The starting design is a 73-residue minibinder whose three helices lie against a TfoX C-terminal domain-containing protein from Rhodobacterales.

The target sequence is: MDNDSPLSALRNLGPAMEQAFARVGIETVGELRDLGTDAAYARLLQNGSRPHFIAFYVIEMALQGRPWNDCKGDEKAALRVRFDTLKSRNTDPDTDAFEAMMNAIGVIER

The starting binder sequence is: MSEEELRRKFEKVLEEAALFLRDFEKFAENNPDLQEILEELRELYERAKEALEEGNLDAVFNVMRAFYEKLDQ

Computed backbone of the complex, before any changes:
């Protein structure tokens, strides 16, 4: 994969994800590789993207050149820890409005 | 919490779920496995909307719990 390639050249990533990254200054495969998944995803969260775990490991698997659904077991559990840390550091609990509302009305309790 | 307040909170939850589904649709573009997840979430969303229109707040609660669990897999 050429470092100057657009992000949509990576497997798992489509035009919508390419556009989301472009809004935060990440336009090429090389730029995404240099940052790594955690820093790149943190930028998306800081720009207001709603956090969801599937998007996080889709990006990680894309950088590894693997299908997103190869992410299973202990590897997925480790990625969950990284995702939860990023979410807690890069989103205001009040701005994660969907989860906050579900908690407030008692649908989920964690 | 009054039933009226709870109903308004569920209305807001469904509004946020609808916005999330629009974002997820774009994310799932060109990925059949993610589109399958999207369709399951849409079905749960529609079931919750129907339950709210019927005033069945217990059903709204249970369906949105399933929605969140499916989303957070």
């Amino acid at each position: 994969m050429d470092n100057d390639s657009p992000l949509s050249a990576l497997r798992n990533l489509g035009p919508a994800m390419e556009q989301a990254f472009a809004r935060v200054g990440i336009e090429t495969v090389g730029e995404l590789r240099d940052l790594g998944t955690d820093a790149a995803y943190a930028r998306l969260l800081q720009n207001g993207s709603r956090p969801h775990f599937i998007a996080f490991y889709v990006i990680e698997m894309a950088l590894q050149g693997r299908p997103w659904n190869d992410c299973k077991g202990d590897e997925k559990a480790a990625l969950r820890v990284r995702f939860d840390t990023l979410k807690s550091r890069n989103t205001d609990p009040d701005t994660d409005a969907f989860e906050a509302m579900m908690n407030a009305i008692g649908v989920i309790e964690r | 919490m009054s039933e009226e307040e709870l109903r308004r909170k569920f209305e807001k939850v469904l509004e946020e779920a609808a916005l999330f589904l629009r974002d997820f649709e774009k994310f799932a573009e060109n990925n059949p496995d993610l589109q399958e997840i999207l369709e399951e979430l849409r079905e749960l969303y529609e079931r919750a909307k129907e339950a709210l229109e019927e005033g069945n707040l217990d059903a709204v609660f249970n369906v949105m719990r399933a929605f969140y669990e499916k989303l957070d897999q």

The binder's first and third helices meet a largely hydrophobic stretch of the target running from Phe98 to Ile108. Farther along the first helix, binder Phe27 sits among target Met17, His52, Ile54, Ala55 and Val58, while the beginning of the second helix rests against target Trp68. Binder Asp23 and Asp72 form salt bridges with target Arg50 and Arg80, respectively.

Nothing here is measured in a lab; every structure and every outcome is a computed prediction. Each trial mutates the parent, meaning the best binder so far, and is compared with it.

Which word fits the predicted binding of the F61Y variant: stronger or weaker? Weaker. Binder Phe61, in the third helix, lies against target Gly106 and Val107. Tyrosine only adds a hydroxyl to the ring, yet the variant cannot be placed reliably on the target. The hydroxyl may lack a partner where the rigid ring holds it. The starting design remains the parent.

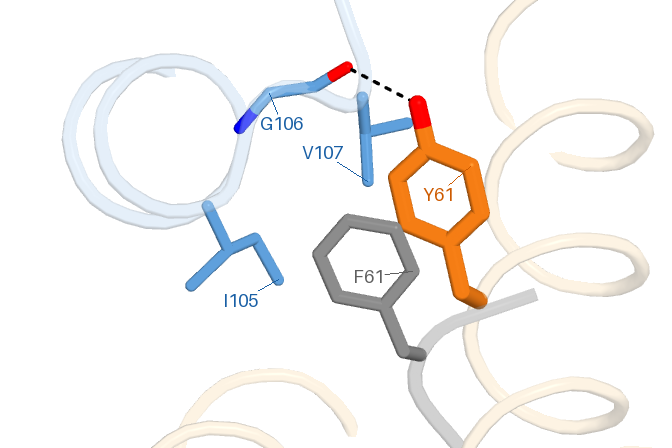
F61Y is shown with the old side chain in gray, the new one in orange, and target Ile105, Gly106 and Val107 in blue. These views use one predicted model apiece and draw its polar contacts as dashes; the text counts only contacts that most of the models share.

Could you tell me whether F61R improves this binder's affinity for the target? Yes, predicted affinity improves. In place of the ring's nonpolar contacts, Arg61 makes a hydrogen bond to the backbone of target Ile105, and binder Arg65 gains one to the backbone of target Gly106. Binder Val13 also reaches target Ile105, while binder Leu6 and Lys9 leave it. A target helix ends here, and a long, flexible donor probably suits its exposed carbonyls better than either aromatic ring does. This variant becomes the parent.

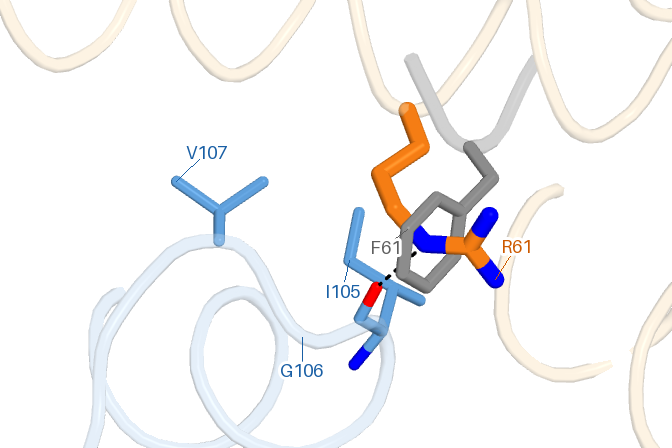
F61R is shown beside target Ile105, Gly106 and Val107.

What is your call on D72Q: keep, cut, or indifferent? Cut; predicted binding worsens. Binder Asp72, at the end of the third helix, holds target Arg80 through a salt bridge and a backbone hydrogen bond. Glutamine is longer and uncharged, and the variant has no dependable placement. Losing the charge pair is a likely cause.

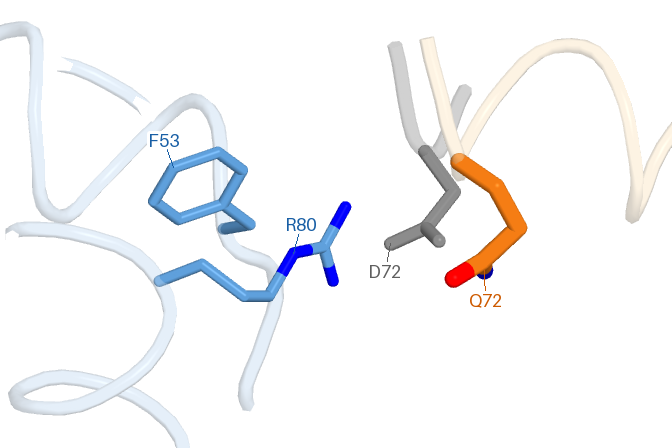
D72Q is shown with target Phe53 and Arg80.

How do F10L and R65Y together change affinity for the target? They are predicted to lower it greatly. In the parent, Phe10 of the first helix leans on target Ile105, while binder Arg65 bonds to the backbone of target Gly106 and touches Val107 next to it. The variant's position is uncertain. A smaller hydrophobic side chain at 10, the loss of arginine's donor groups at 65, or both could be responsible.

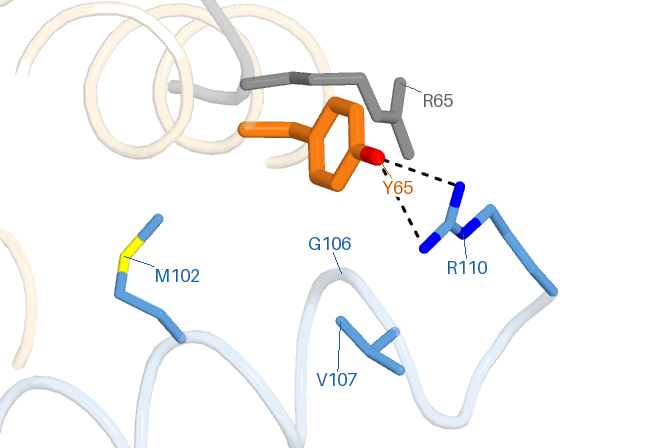
R65Y is shown with target Met102, Gly106, Val107 and Arg110.

Can you tell whether K12E with F67M damages the interface? Yes, binding is expected to suffer. Binder Lys12 rests against target Met101, and binder Phe67 against target Phe98. One mutation reverses a charge and the other removes an aromatic ring, both along the same hydrophobic target helix. No trustworthy arrangement emerges, and this trial cannot separate the two effects.

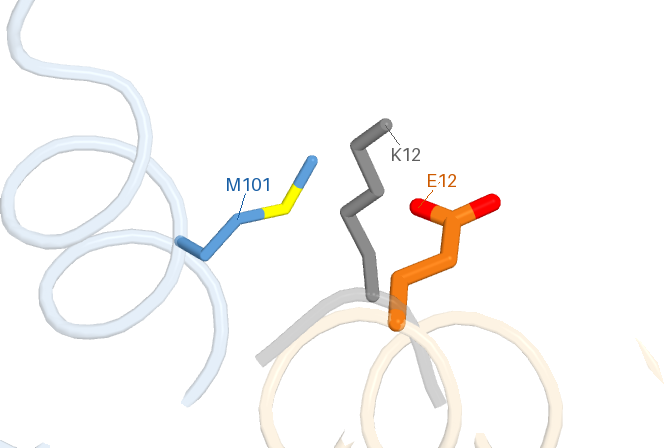
K12E is shown next to target Met101.

Assume Y68K and D72N are introduced. Is binding predicted to drop? Yes, it is. Binder Tyr68, in the third helix, hydrogen-bonds to target Glu99 and lies against target Met102, Val107 and Ile108. Lys68 forms a salt bridge with that glutamate but keeps only Met102 of the hydrophobic partners. Binder Asn72 still touches target Arg80, without the salt bridge or backbone hydrogen bond. New contacts from the first helix to target Phe98 and Met101 apparently do not make up for the losses.

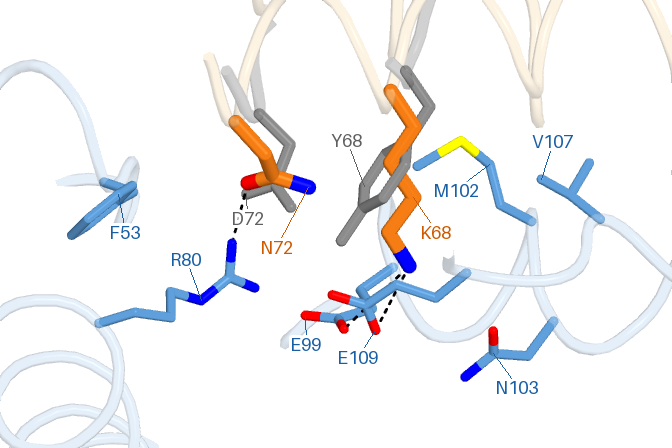
Y68K and D72N are shown with target residues including Arg80, Glu99, Met102 and Val107.

Is the F10I variant's predicted binding stronger or weaker? Weaker. Binder Phe10 normally meets target Ile105, and with isoleucine the binder finds no well-defined position. Isoleucine is hydrophobic too, but it is shorter and branches near the backbone. The site may need the ring's reach, which would also fit the earlier trial containing F10L.

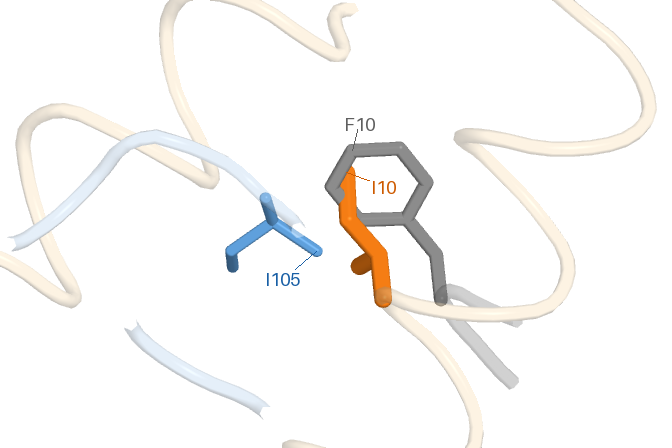
F10I is shown beside target Ile105.

Would you say that F27M with R65L improves affinity? No, computed affinity drops. The binder settles into a different pose. Where Phe27 sits among target Met17, His52, Ile54, Ala55 and Val58, Met27 meets target Asn12, Val58 and Trp68. Binder Leu65 touches target Ile105, and its side chain cannot replace arginine's hydrogen bond to target Gly106. Either original residue may help fix the binder's orientation.

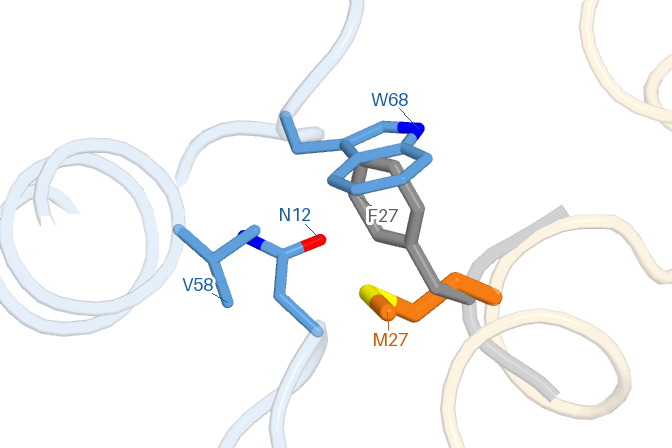
F27M is shown with target Asn12, Val58 and Trp68, with the old binder laid onto the new pose.

Keep, cut, or indifferent: what is the call on N30M with D33S? Cut; modelled binding worsens. Binder Asn30, in a loop, only grazes target Pro15. Binder Asp33, in the second helix, lies against target Trp68 and hydrogen-bonds to target Asn69. Serine may be too short to keep that bond, but the variant's placement is too uncertain to tell which mutation matters.

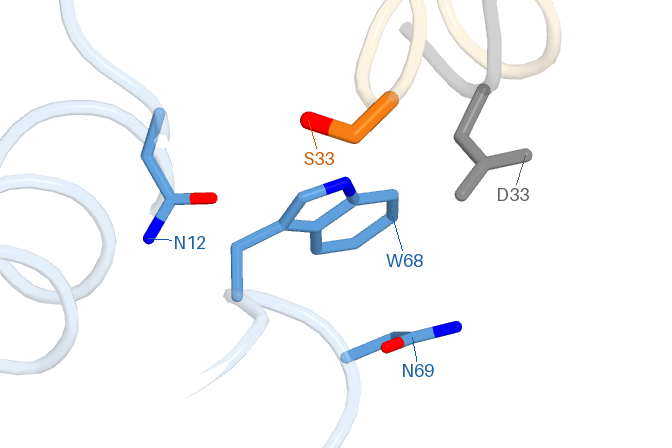
D33S is shown with target Asn12, Trp68 and Asn69.

What do R65N and Q73V do to affinity? They are predicted to lower it. Asparagine has much less reach than the arginine that bonds to the backbone of target Gly106. Gln73, the binder's last residue, touches target Ile54 and makes a backbone hydrogen bond with target Tyr57, an arrangement that branched valine might disturb. With no reliable structure for this complex, both explanations remain tentative.

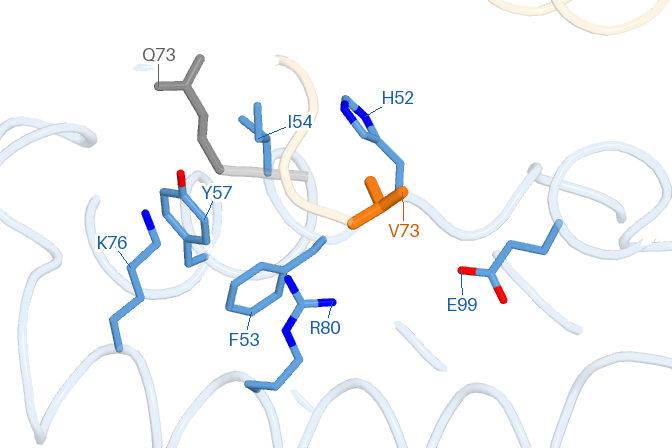
Q73V is shown near target Ile54, Tyr57, Lys76 and Arg80, with the variant laid onto the earlier design's pose.

Does D58N with Y68K damage the interface? No, predicted binding holds about level. Binder position 58 has no steady target contact before or after. Lys68 gives up tyrosine's hydrogen bond to target Glu99 and comes close to the like charge of target Arg80, but this time it keeps target Met102, Val107 and Ile108. The earlier drop with Y68K and D72N may therefore reflect the lost Asp72 charge or the lost hydrophobic contacts. The parent is unchanged.

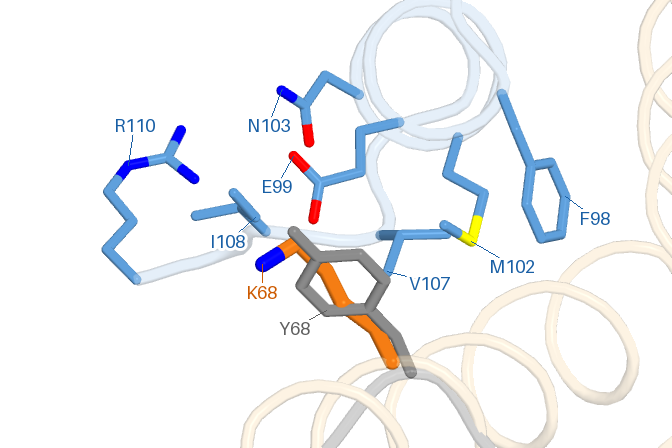
Y68K is shown with target residues including Glu99, Met102, Val107 and Ile108.

Suppose L19I is introduced. Is binding predicted to fall? Yes, it is predicted to fall. Leucine and isoleucine at this first-helix position both just brush target Arg50, so the contacts do not explain the result. Isoleucine's weaker preference for helices is one possibility.

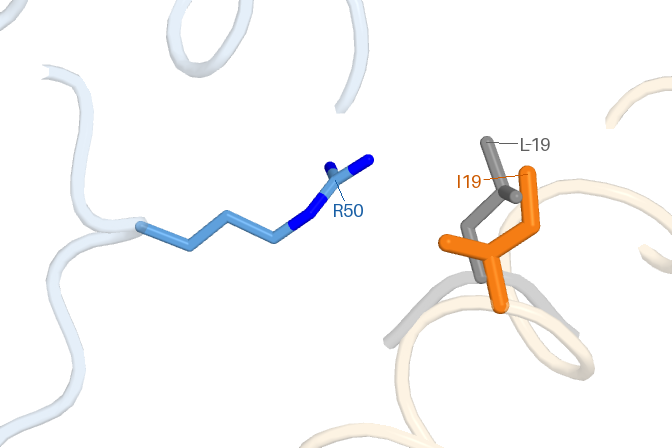
L19I is shown near target Arg50.

Stronger or weaker: which describes the F67M variant's modelled binding? Weaker. Binder Phe67, in the third helix, meets the ring of target Phe98, and with flexible methionine the complex is poorly defined. This mutation is thus unfavorable even without K12E. The ring may matter for the contact itself or for supporting the binder's fold.

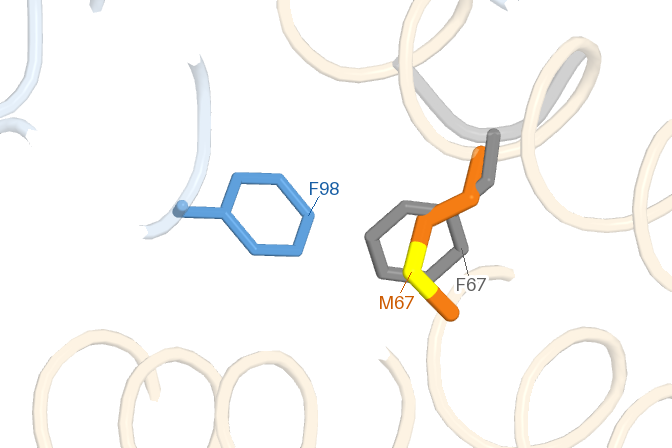
F67M is shown beside target Phe98.

Could you say whether F67L with Y68M improves affinity? No, predicted affinity drops. The pair removes neighboring rings from the third helix, one facing target Phe98 and the other target Met102, Val107 and Ile108, along with the hydroxyl that bonds to target Glu99. The variant has no convincing placement, suggesting that hydrophobicity alone is not enough at one or both positions.

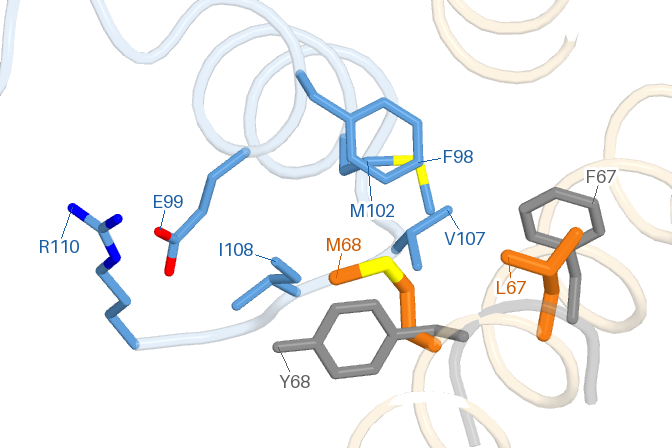
Y68M and F67L are shown with target residues including Phe98, Glu99, Met102, Val107 and Ile108.

How would you call K12M with D33G: keep, cut, or indifferent? Keep; predicted binding improves greatly. Met12 lies against target Met101 as lysine does, but brings no charge to that hydrophobic surface. Gly33 gives up aspartate's hydrogen bond to target Asn69 and only skims target Trp68. Binder Met1 and Leu6 now reach target Ile105, and binder Lys9 meets target Met101, while some contacts lapse, including that of binder Phe67 with target Phe98. Removing a charge beside either nonpolar patch may lower the cost of shedding water, though neither mutation can be credited alone. Both join F61R in the new parent.

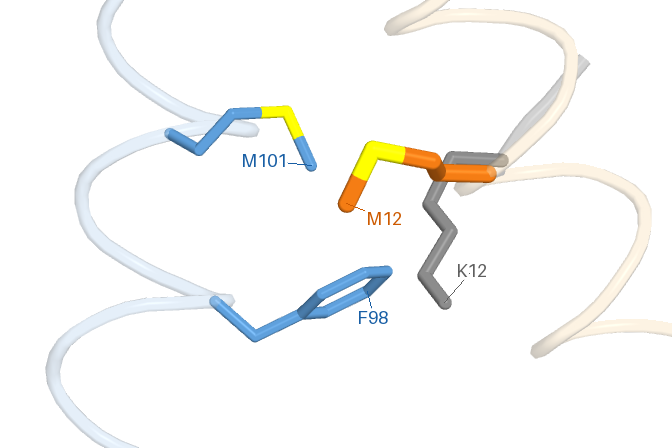
K12M is shown with target Phe98 and Met101.

How does L34F change affinity for the target? It is predicted to lower it sharply. Binder Leu34, in the second helix, touches target Trp68, and phenylalanine adds target Ile54 and Val58. However, binder Phe27 loses target Ile54, binder Leu71 loses target His52, and the salt bridge from binder Asp23 to target Arg50 breaks. The larger ring seems to win its contacts by displacing more useful ones.

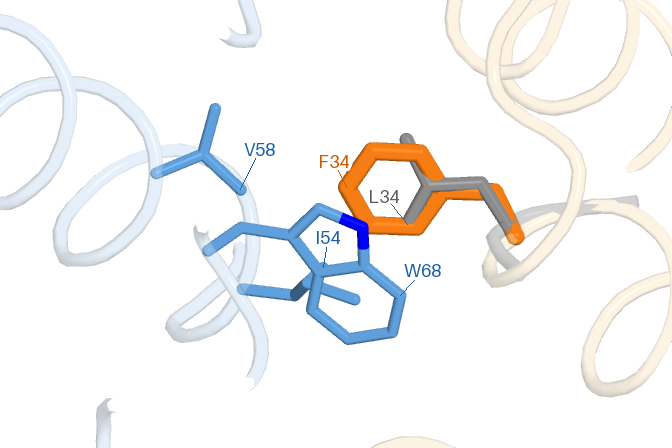
L34F is shown with target Ile54, Val58 and Trp68.

Would you be able to tell me whether E16D harms the interface? Yes, computed binding suffers. Like glutamate, aspartate at this first-helix position pairs with target Arg50 and touches target Phe98. Yet binder Asp23 loses its own salt bridge to that arginine, and binder Leu71 parts from target His52. The shorter side chain may keep its charge pair only by shifting the surrounding interface.

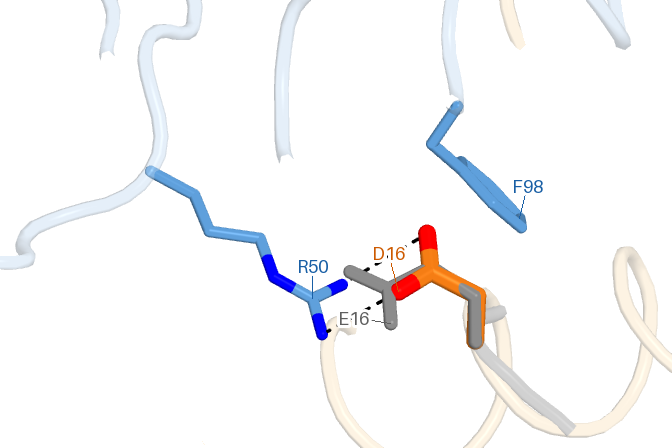
E16D is shown with target Arg50 and Phe98.

If K26V is introduced, is binding predicted to drop? Yes, a drop is predicted. Binder Lys26, in the first helix, scarcely reaches target Ala16, whereas valine sits against it, and binder Leu19 gains contact with target Arg50. These gains do not account for the decline. Valine's poor fit to helical backbones could contribute.

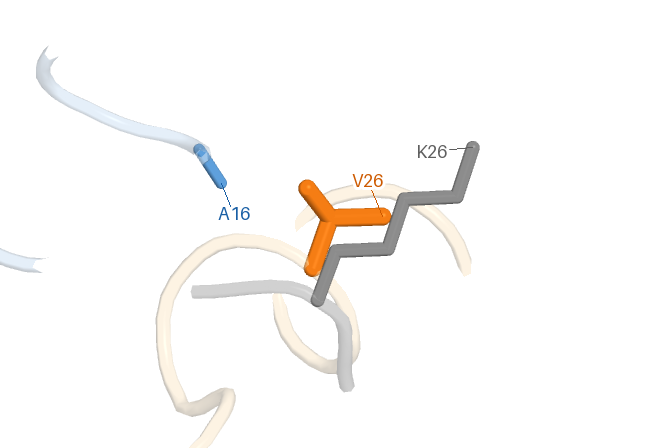
K26V is shown next to target Ala16.

Which word suits predicted binding with F20I and L71F: stronger or weaker? Stronger. In the parent, Phe20 of the first helix and Leu71 of the third both touch target His52. Now Ile20 lies against target Arg50, and Phe71 meets both of these target residues. Binder Met12 loses target Met101, and binder Ile37 loses target Ile54. The smaller residue at 20 may make room for a ring at 71, whose flat face suits arginine and histidine, but neither mutation is tested alone. Both are carried forward.

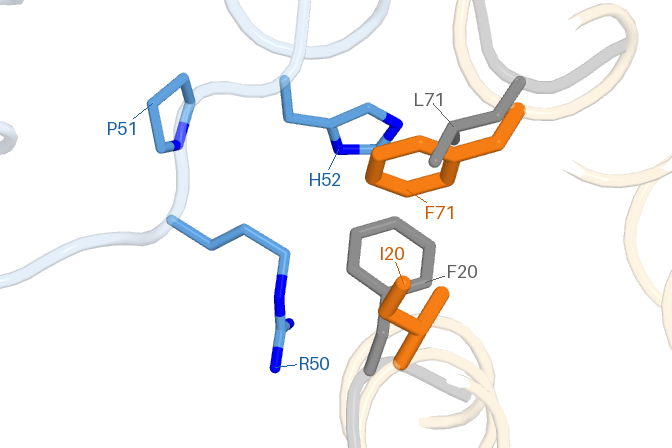
L71F and F20I are shown with target Arg50, Pro51 and His52.

The best design overall carries K12M, F20I, D33G, F61R and L71F. It is predicted to bind far better than the starting design, and its interface is modelled with confidence.

Its sequence is: MSEEELRRKFEMVLEEAALILRDFEKFAENNPGLQEILEELRELYERAKEALEEGNLDAVRNVMRAFYEKFDQ

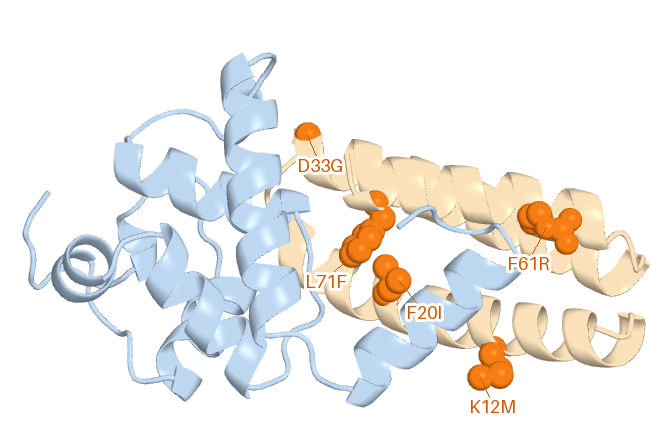
The whole final complex is shown with the target in pale blue, the binder in pale orange, and the side chains that differ from the start as orange spheres.

Along the target's stretch from Phe98 to Ile108, the predictions favor hydrophobic cover from binder Phe10, Met12, Val13, Met64 and Tyr68, although lysine at 68 is tolerated in one pairing. They also favor arginines at binder positions 61 and 65, which reach the backbone of target Ile105 and Gly106. Binder Phe67 is preferred to methionine, even though it has no steady target contact in the final design.

Elsewhere, the favored design answers target Arg50 with the acids Glu16 and Asp23, and target Arg80 with Asp72. It keeps the ring of binder Phe27 in the patch around target Ile54 and Val58, and sets binder Ile20 against target Arg50 and binder Phe71 against both Arg50 and His52. Beside target Trp68 it uses a modestly sized Leu34, next to a Gly33 whose predicted benefit is seen only together with Met12.

The predictions argue against neutralizing binder Asp72, shortening Glu16, giving up the rings at 10 and 67, enlarging Leu34, or placing β-branched residues at 19 and 26. Every variant that replaces binder Arg65 also fares worse, though always alongside a second mutation. Extra contacts are no guarantee of better predicted binding, especially when they come at the cost of an existing salt bridge.